User: The target is a head-tail connector protein: MAAFSDRQASILSYCRIDDPTPEDLILLEGFHADAVSYMLDAGGAEPEAGSARLPQYNTCILAMVLDAWENRGTQTADKAFADNLAFRRRLNQLKRTEPVMVSESDTGG

The starting binder is a nanobody, numbered sequentially along its chain: QVQLVETGGGLVQPGGSLRLSCTASGYTFENYPMNWVRQAPGKGLEWLSGISADGDITYYVDSVKGRFTISRDNAKNTLYLQMNSLQPDDTAVYFCARISQLSPHGIFVYWGQGTQVTVSS

Model: Every structure and binding outcome here is predicted rather than measured.

User: Binder Ser52 in CDR2 grazes target Ile26 and Glu29, while Gly106 in CDR3 makes no lasting contact. Is weaker binding expected with Ser52Tyr and Gly106Ala?

Model: Yes, far weaker binding is predicted, and no reliable pose emerges. Tyrosine may be too bulky so near the target helix, though the two mutations are not separated. The starting design remains the reference.

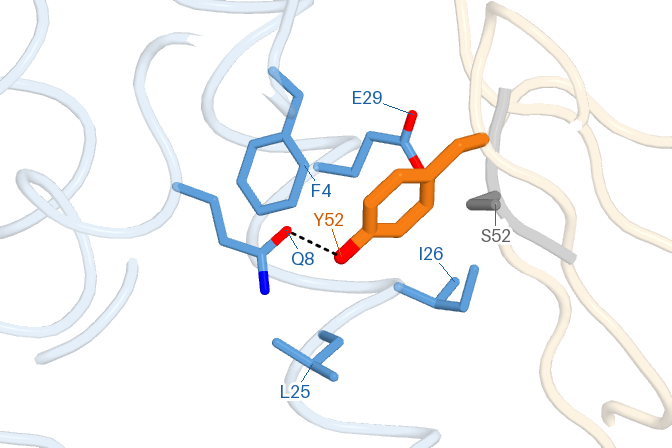
Ser52Tyr near target Leu25, Ile26 and Glu29, with the old side chain gray, the new one orange and target residues blue. Throughout, dashed lines are the polar contacts of just the one model drawn; the discussion ignores those that don't recur across predictions.

User: Binder Ser100 hydrogen-bonds to target Asp34. Is Ser100Tyr, together with Ser52Asn, predicted to make a weaker binder?

Model: Yes, a weaker one is predicted, with no dependable placement. A large ring probably cannot reproduce serine's short-range hydrogen bond, but Ser52Asn may also contribute.

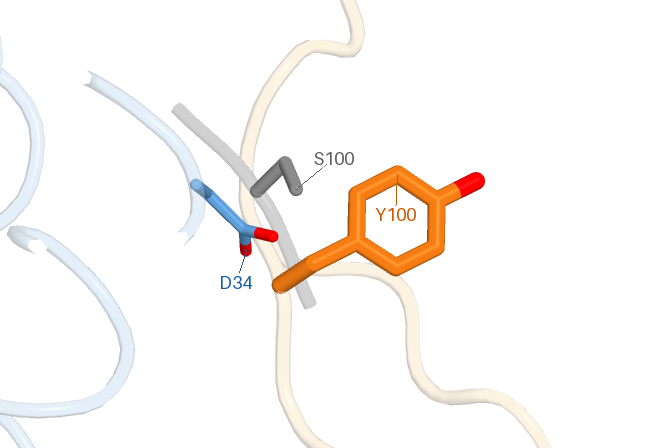
Ser100Tyr beside target Asp34.

User: Binder Tyr59 rests against target Glu23. Predict the effect of Tyr59Lys with Ser52Asn on complex formation.

Model: It is predicted to be strongly disfavoured, and the pose becomes uncertain. Lysine could in principle pair with glutamate, so losing the aromatic surface, or enlarging position 52, may outweigh any attraction.

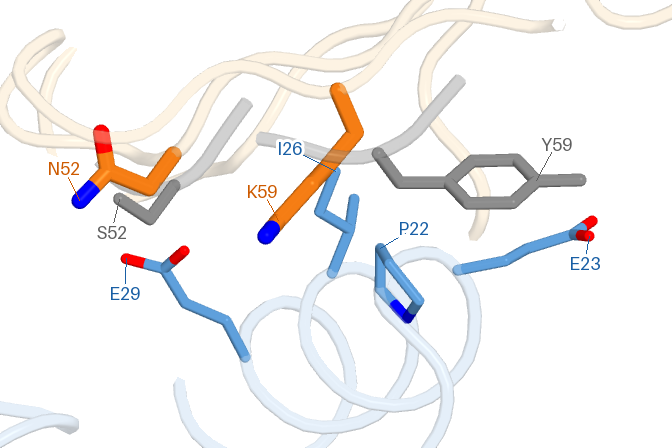
Tyr59Lys and Ser52Asn with target Pro22, Glu23, Ile26 and Glu29.

User: In CDR1, Pro33 nestles against target Ile26, Glu29 and Gly30, and binder Asn35 brushes that isoleucine. Is the Pro33Ser, Asn35Asp variant modelled as tighter or looser?

Model: Much looser in the prediction, without a trustworthy pose. Serine may forfeit proline's rigid, nonpolar fit, and aspartate may be unwelcome beside isoleucine.

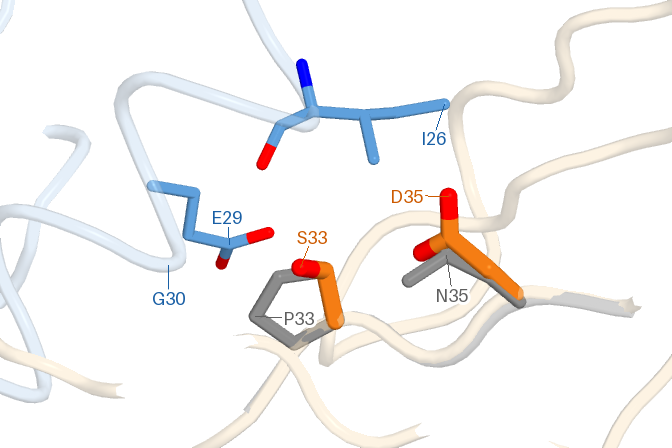
Pro33Ser and Asn35Asp laid onto the earlier pose, with target Ile26, Glu29 and Gly30.

User: Binder Tyr110 just reaches target Met101. Is the Tyr110Phe variant predicted to bind less well?

Model: No, comparable binding is expected, so the reference stands. The pose shifts and Phe110 has no persistent contact, suggesting that the hydroxyl matters little.

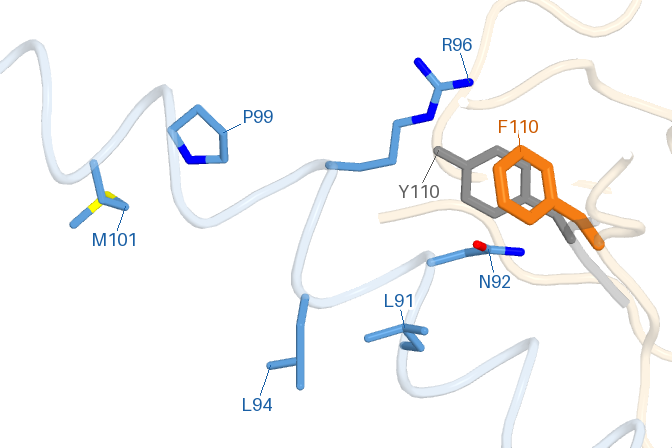
Tyr110Phe with target Leu94, Pro99 and Met101.

User: In CDR3, Pro104 has no steady partner, and Ile107 skims target Asn71 and Thr74. Are Pro104Asp and Ile107Leu expected to weaken the binder?

Model: It is predicted to be stronger, in fact, and both mutations enter the reference. The binder repositions, with Asp104 still unengaged and Leu107 grazing target Phe87. These sparse contacts do not explain the gain.

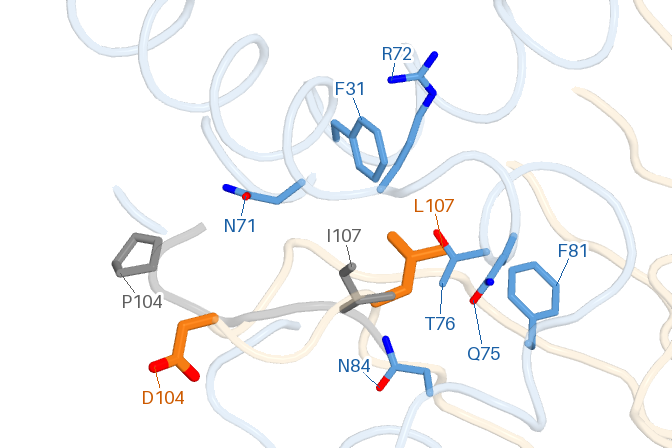
Ile107Leu and Pro104Asp with target Phe31, Asn71, Gln75 and Phe81.

User: Binder His105 makes no stable contact. Predict the effect of His105Glu on complex formation.

Model: It is predicted to be essentially unaffected, and the mutation is not kept. Glu105 also finds no partner. The shifted pose adds a hydrogen bond from binder Tyr32 to the backbone of target Ala33, without evident benefit.

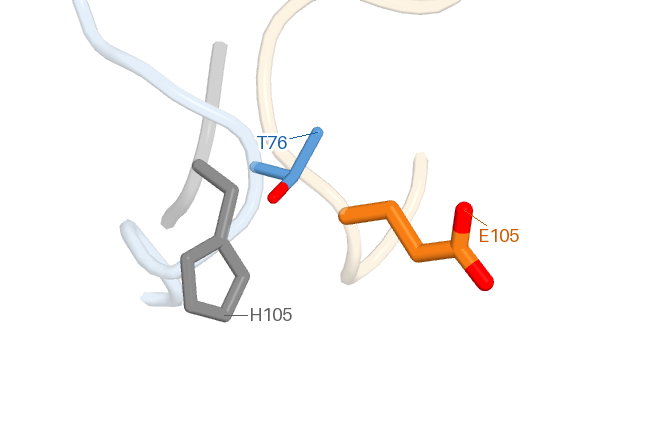
His105Glu near target Thr76, with the old binder laid onto the new pose.

User: Binder Ser52 starts out lightly touching target Ile26 and Glu29. Is Ser52Arg alone predicted to be tighter or looser than the reference?

Model: Far looser, as modelled, with no convincing pose. Despite the nearby glutamate, a positive charge does not help. Since the tyrosine and asparagine variants also lose, the likely constraint is space.

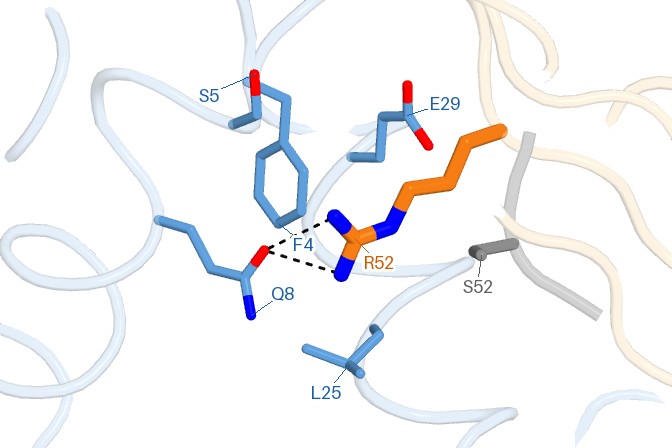
Ser52Arg with target Gln8, Leu25 and Glu29.

User: Is weaker binding expected if Ser52Arg comes with Pro33Ser, replacing the proline that lies on target Ile26, Glu29 and Gly30?

Model: Yes, much weaker binding is predicted, again without a reliable placement. Any flexibility gained by removing proline apparently fails to accommodate the arginine.

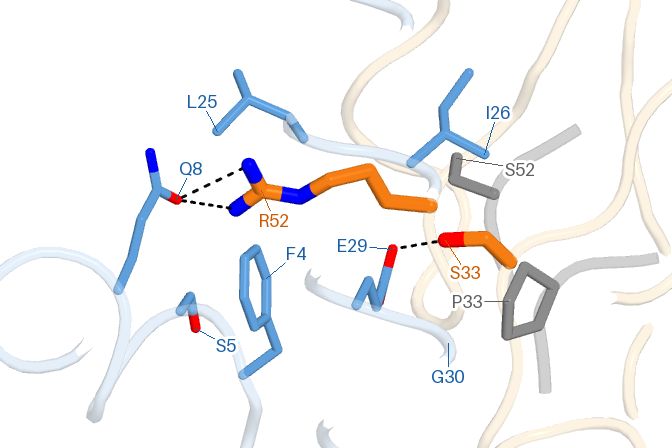
Pro33Ser and Ser52Arg with target Leu25, Ile26, Glu29 and Gly30.

User: Binder Gln101 now only brushes target Phe31, Asp34 and Ala68. Is Gln101Tyr expected to make a weaker binder?

Model: No, a stronger one is predicted, and it becomes the reference. In an adjusted pose, Tyr101 presses against target Phe31, Ala68 and Asn71, while its backbone hydrogen-bonds to target Asp34. The ring probably fills a partly nonpolar space that glutamine occupies loosely.

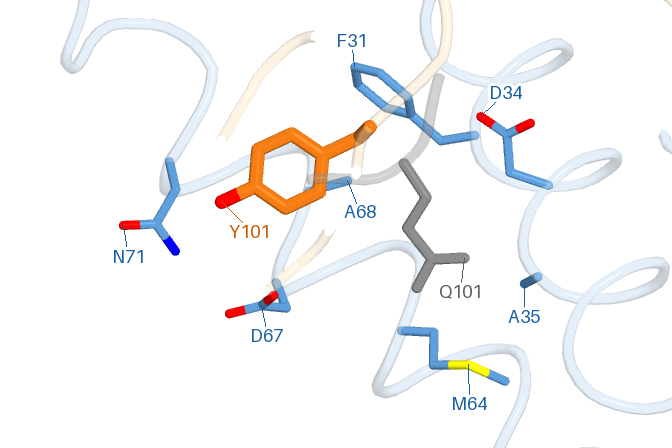
Gln101Tyr among target Phe31, Asp34, Ala68 and Asn71.

User: Binder Ser103 grazes target Asp67, and binder Val109 leans on target Phe81. Predict the effect of Ser103Leu with Val109Thr.

Model: Complex formation is predicted to be favoured, and both are carried forward. Leu103 settles among target Tyr38, Met64, Phe81 and Ala82, with a backbone-to-backbone hydrogen bond to that phenylalanine. As the pose shifts, binder Tyr32 gains a hydrogen bond to target Asp34. Thr109 has no steady partner, binder Ile99 leaves target Phe81, and binder Trp47 leaves target Glu23 and Leu27. Burying leucine in a hydrophobic pocket plausibly outweighs those losses, though neither mutation is tested alone.

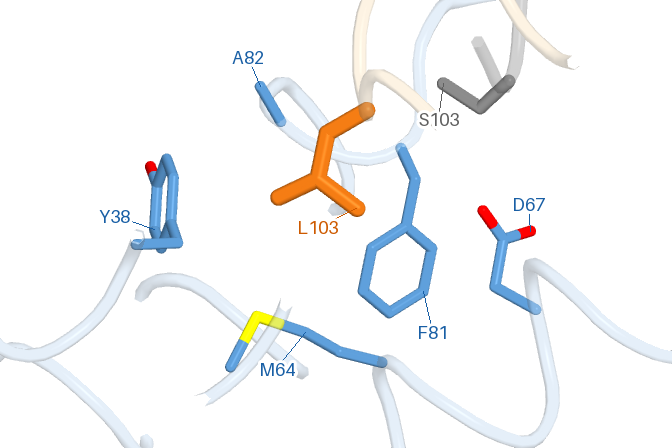
Ser103Leu with target Tyr38, Met64, Phe81 and Ala82, the old binder laid onto the new pose.

User: Leu103 occupies that pocket, and binder Tyr101 now also touches and hydrogen-bonds to target Asp67. Is the Tyr101Ala, Leu103Ser variant modelled as tighter or looser?

Model: Looser, by prediction. Ala101 retains only target Phe31 and Ala68, and Ser103 disengages. Binder Trp47 regains its earlier contacts and binder Leu102 meets target Asp34, which loses its hydrogen bond from binder Tyr32. The smaller side chains probably leave both sites underfilled.

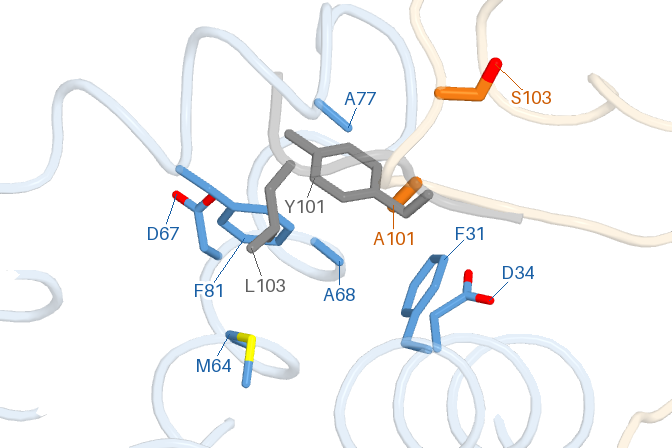
Tyr101Ala and Leu103Ser with target Phe31, Met64, Asp67, Ala68 and Phe81.

User: Binder Tyr32 lies against target Ala33, hydrogen-bonding to its backbone and to target Asp34. Is the Tyr32Ser variant predicted to bind less well?

Model: Yes, weaker binding is expected. Ser32 scarcely reaches the alanine, and binder Ser100 also loses its hydrogen bond to the aspartate. Tyrosine's reach seems to support the surrounding polar network.

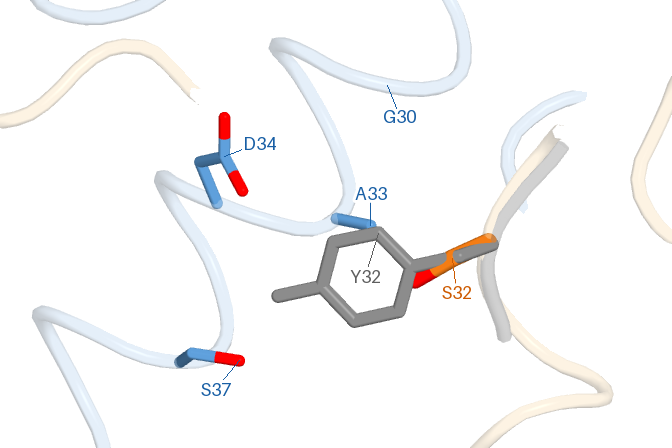
Tyr32Ser with target Gly30, Ala33, Asp34 and Ser37.

User: Binder Tyr59 covers target Glu23 and Ile26, and binder Arg98 forms a salt bridge with target Asp34. Are Tyr59Asp and Arg98Val expected to weaken binding?

Model: Yes, a far weaker binder is predicted. Asp59 touches target Pro22 but sits near the like charge of Glu23, and Val98 makes no lasting contact. In the altered pose, binder Leu107 reaches target Gln75, while binder Leu103 loses target Phe81. Repulsion and the missing salt bridge are both plausible causes.

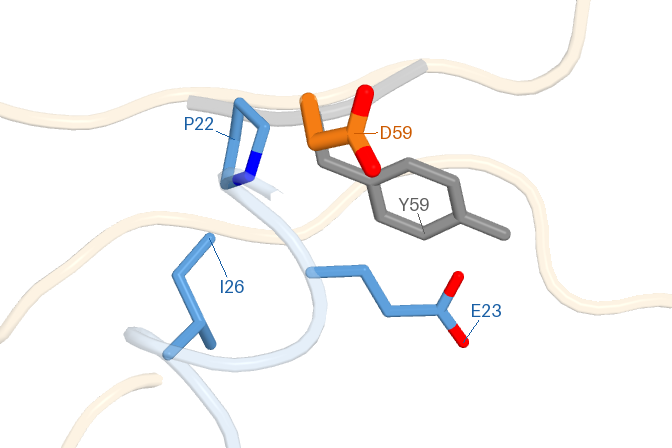
Tyr59Asp with target Pro22, Glu23 and Ile26, the old binder laid onto the new pose.

User: Binder Ile99 sits against target Leu27, and binder His105 skims target Gln75. Predict the effect of Ile99Trp with His105Asn.

Model: Complex formation is predicted to be disfavoured. Trp99 merely grazes target Asp34, and Asn105 is unengaged. Binder Trp47 returns to target Glu23 and Leu27, but binder Leu107 loses its packing against target Phe31. Tryptophan may be too large for isoleucine's place, although its effect is not isolated.

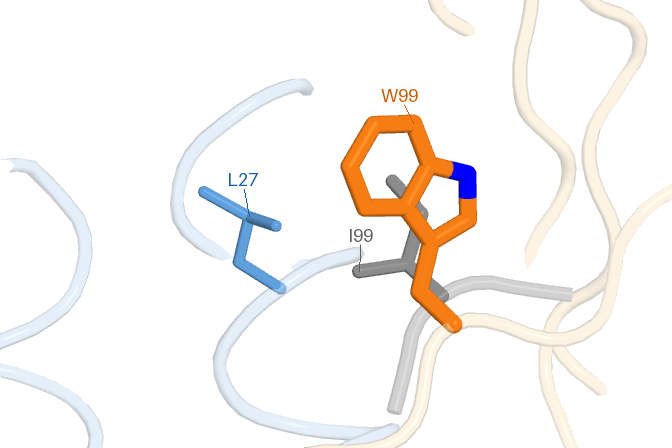
Ile99Trp beside target Leu27.

User: Binder Tyr101 engages target Phe31, Asp34, Asp67, Ala68 and Asn71. Is Tyr101Gln alone predicted to be tighter or looser than the reference?

Model: Looser, as computed. Gln101 keeps only the phenylalanine and alanine. The pose moves, bringing binder Tyr32 against target Asp34 and binder Trp47 against target Glu23 and Leu27. However, binder Leu103 loses target Tyr38, Met64 and the backbone bond to Phe81, suggesting that the tyrosine also helps seat the leucine.

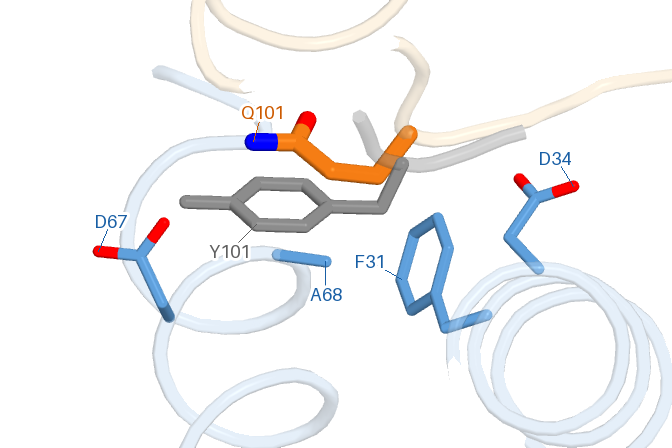
Tyr101Gln with target Phe31, Asp34, Asp67 and Ala68, the old binder laid onto the new pose.

User: Which design is best overall?

Model: The one carrying Gln101Tyr, Ser103Leu, Pro104Asp, Ile107Leu and Val109Thr, which is predicted to bind far better than the start, with a confidently modelled interface: QVQLVETGGGLVQPGGSLRLSCTASGYTFENYPMNWVRQAPGKGLEWLSGISADGDITYYVDSVKGRFTISRDNAKNTLYLQMNSLQPDDTAVYFCARISYLLDHGLFTYWGQGTQVTVSS

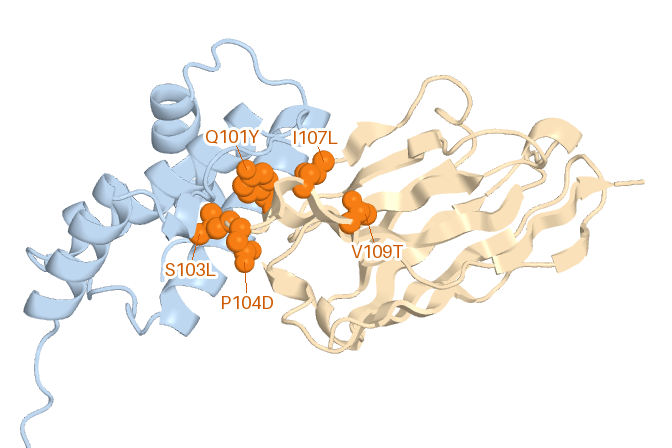
The whole final complex, with the target pale blue, the binder pale orange and the side chains that differ from the start as orange spheres.

User: What does this target want from a binder?

Model: The predictions favour a CDR3 with tyrosine at 101 against target Phe31, Asp67, Ala68 and Asn71, and leucine at 103 in the target's Tyr38, Met64, Phe81 and Ala82 pocket. Medium-sized aliphatic side chains at binder positions 99 and 107 cover target Leu27 and Phe31.

Target Asp34 is the polar anchor, best met by the positive charge of binder Arg98 and hydrogen bonds from Tyr32 and Ser100. Binder Pro33, Ile57 and Tyr59 supply nonpolar surface along the target helix from Pro22 to Gly30.

The predictions argue against enlarging binder Ser52 or shrinking Tyr32 or Tyr101. Less directly, through paired mutations, they also discourage bulky rings at 99 or 100, either charge at 59, and giving up Pro33 or Arg98.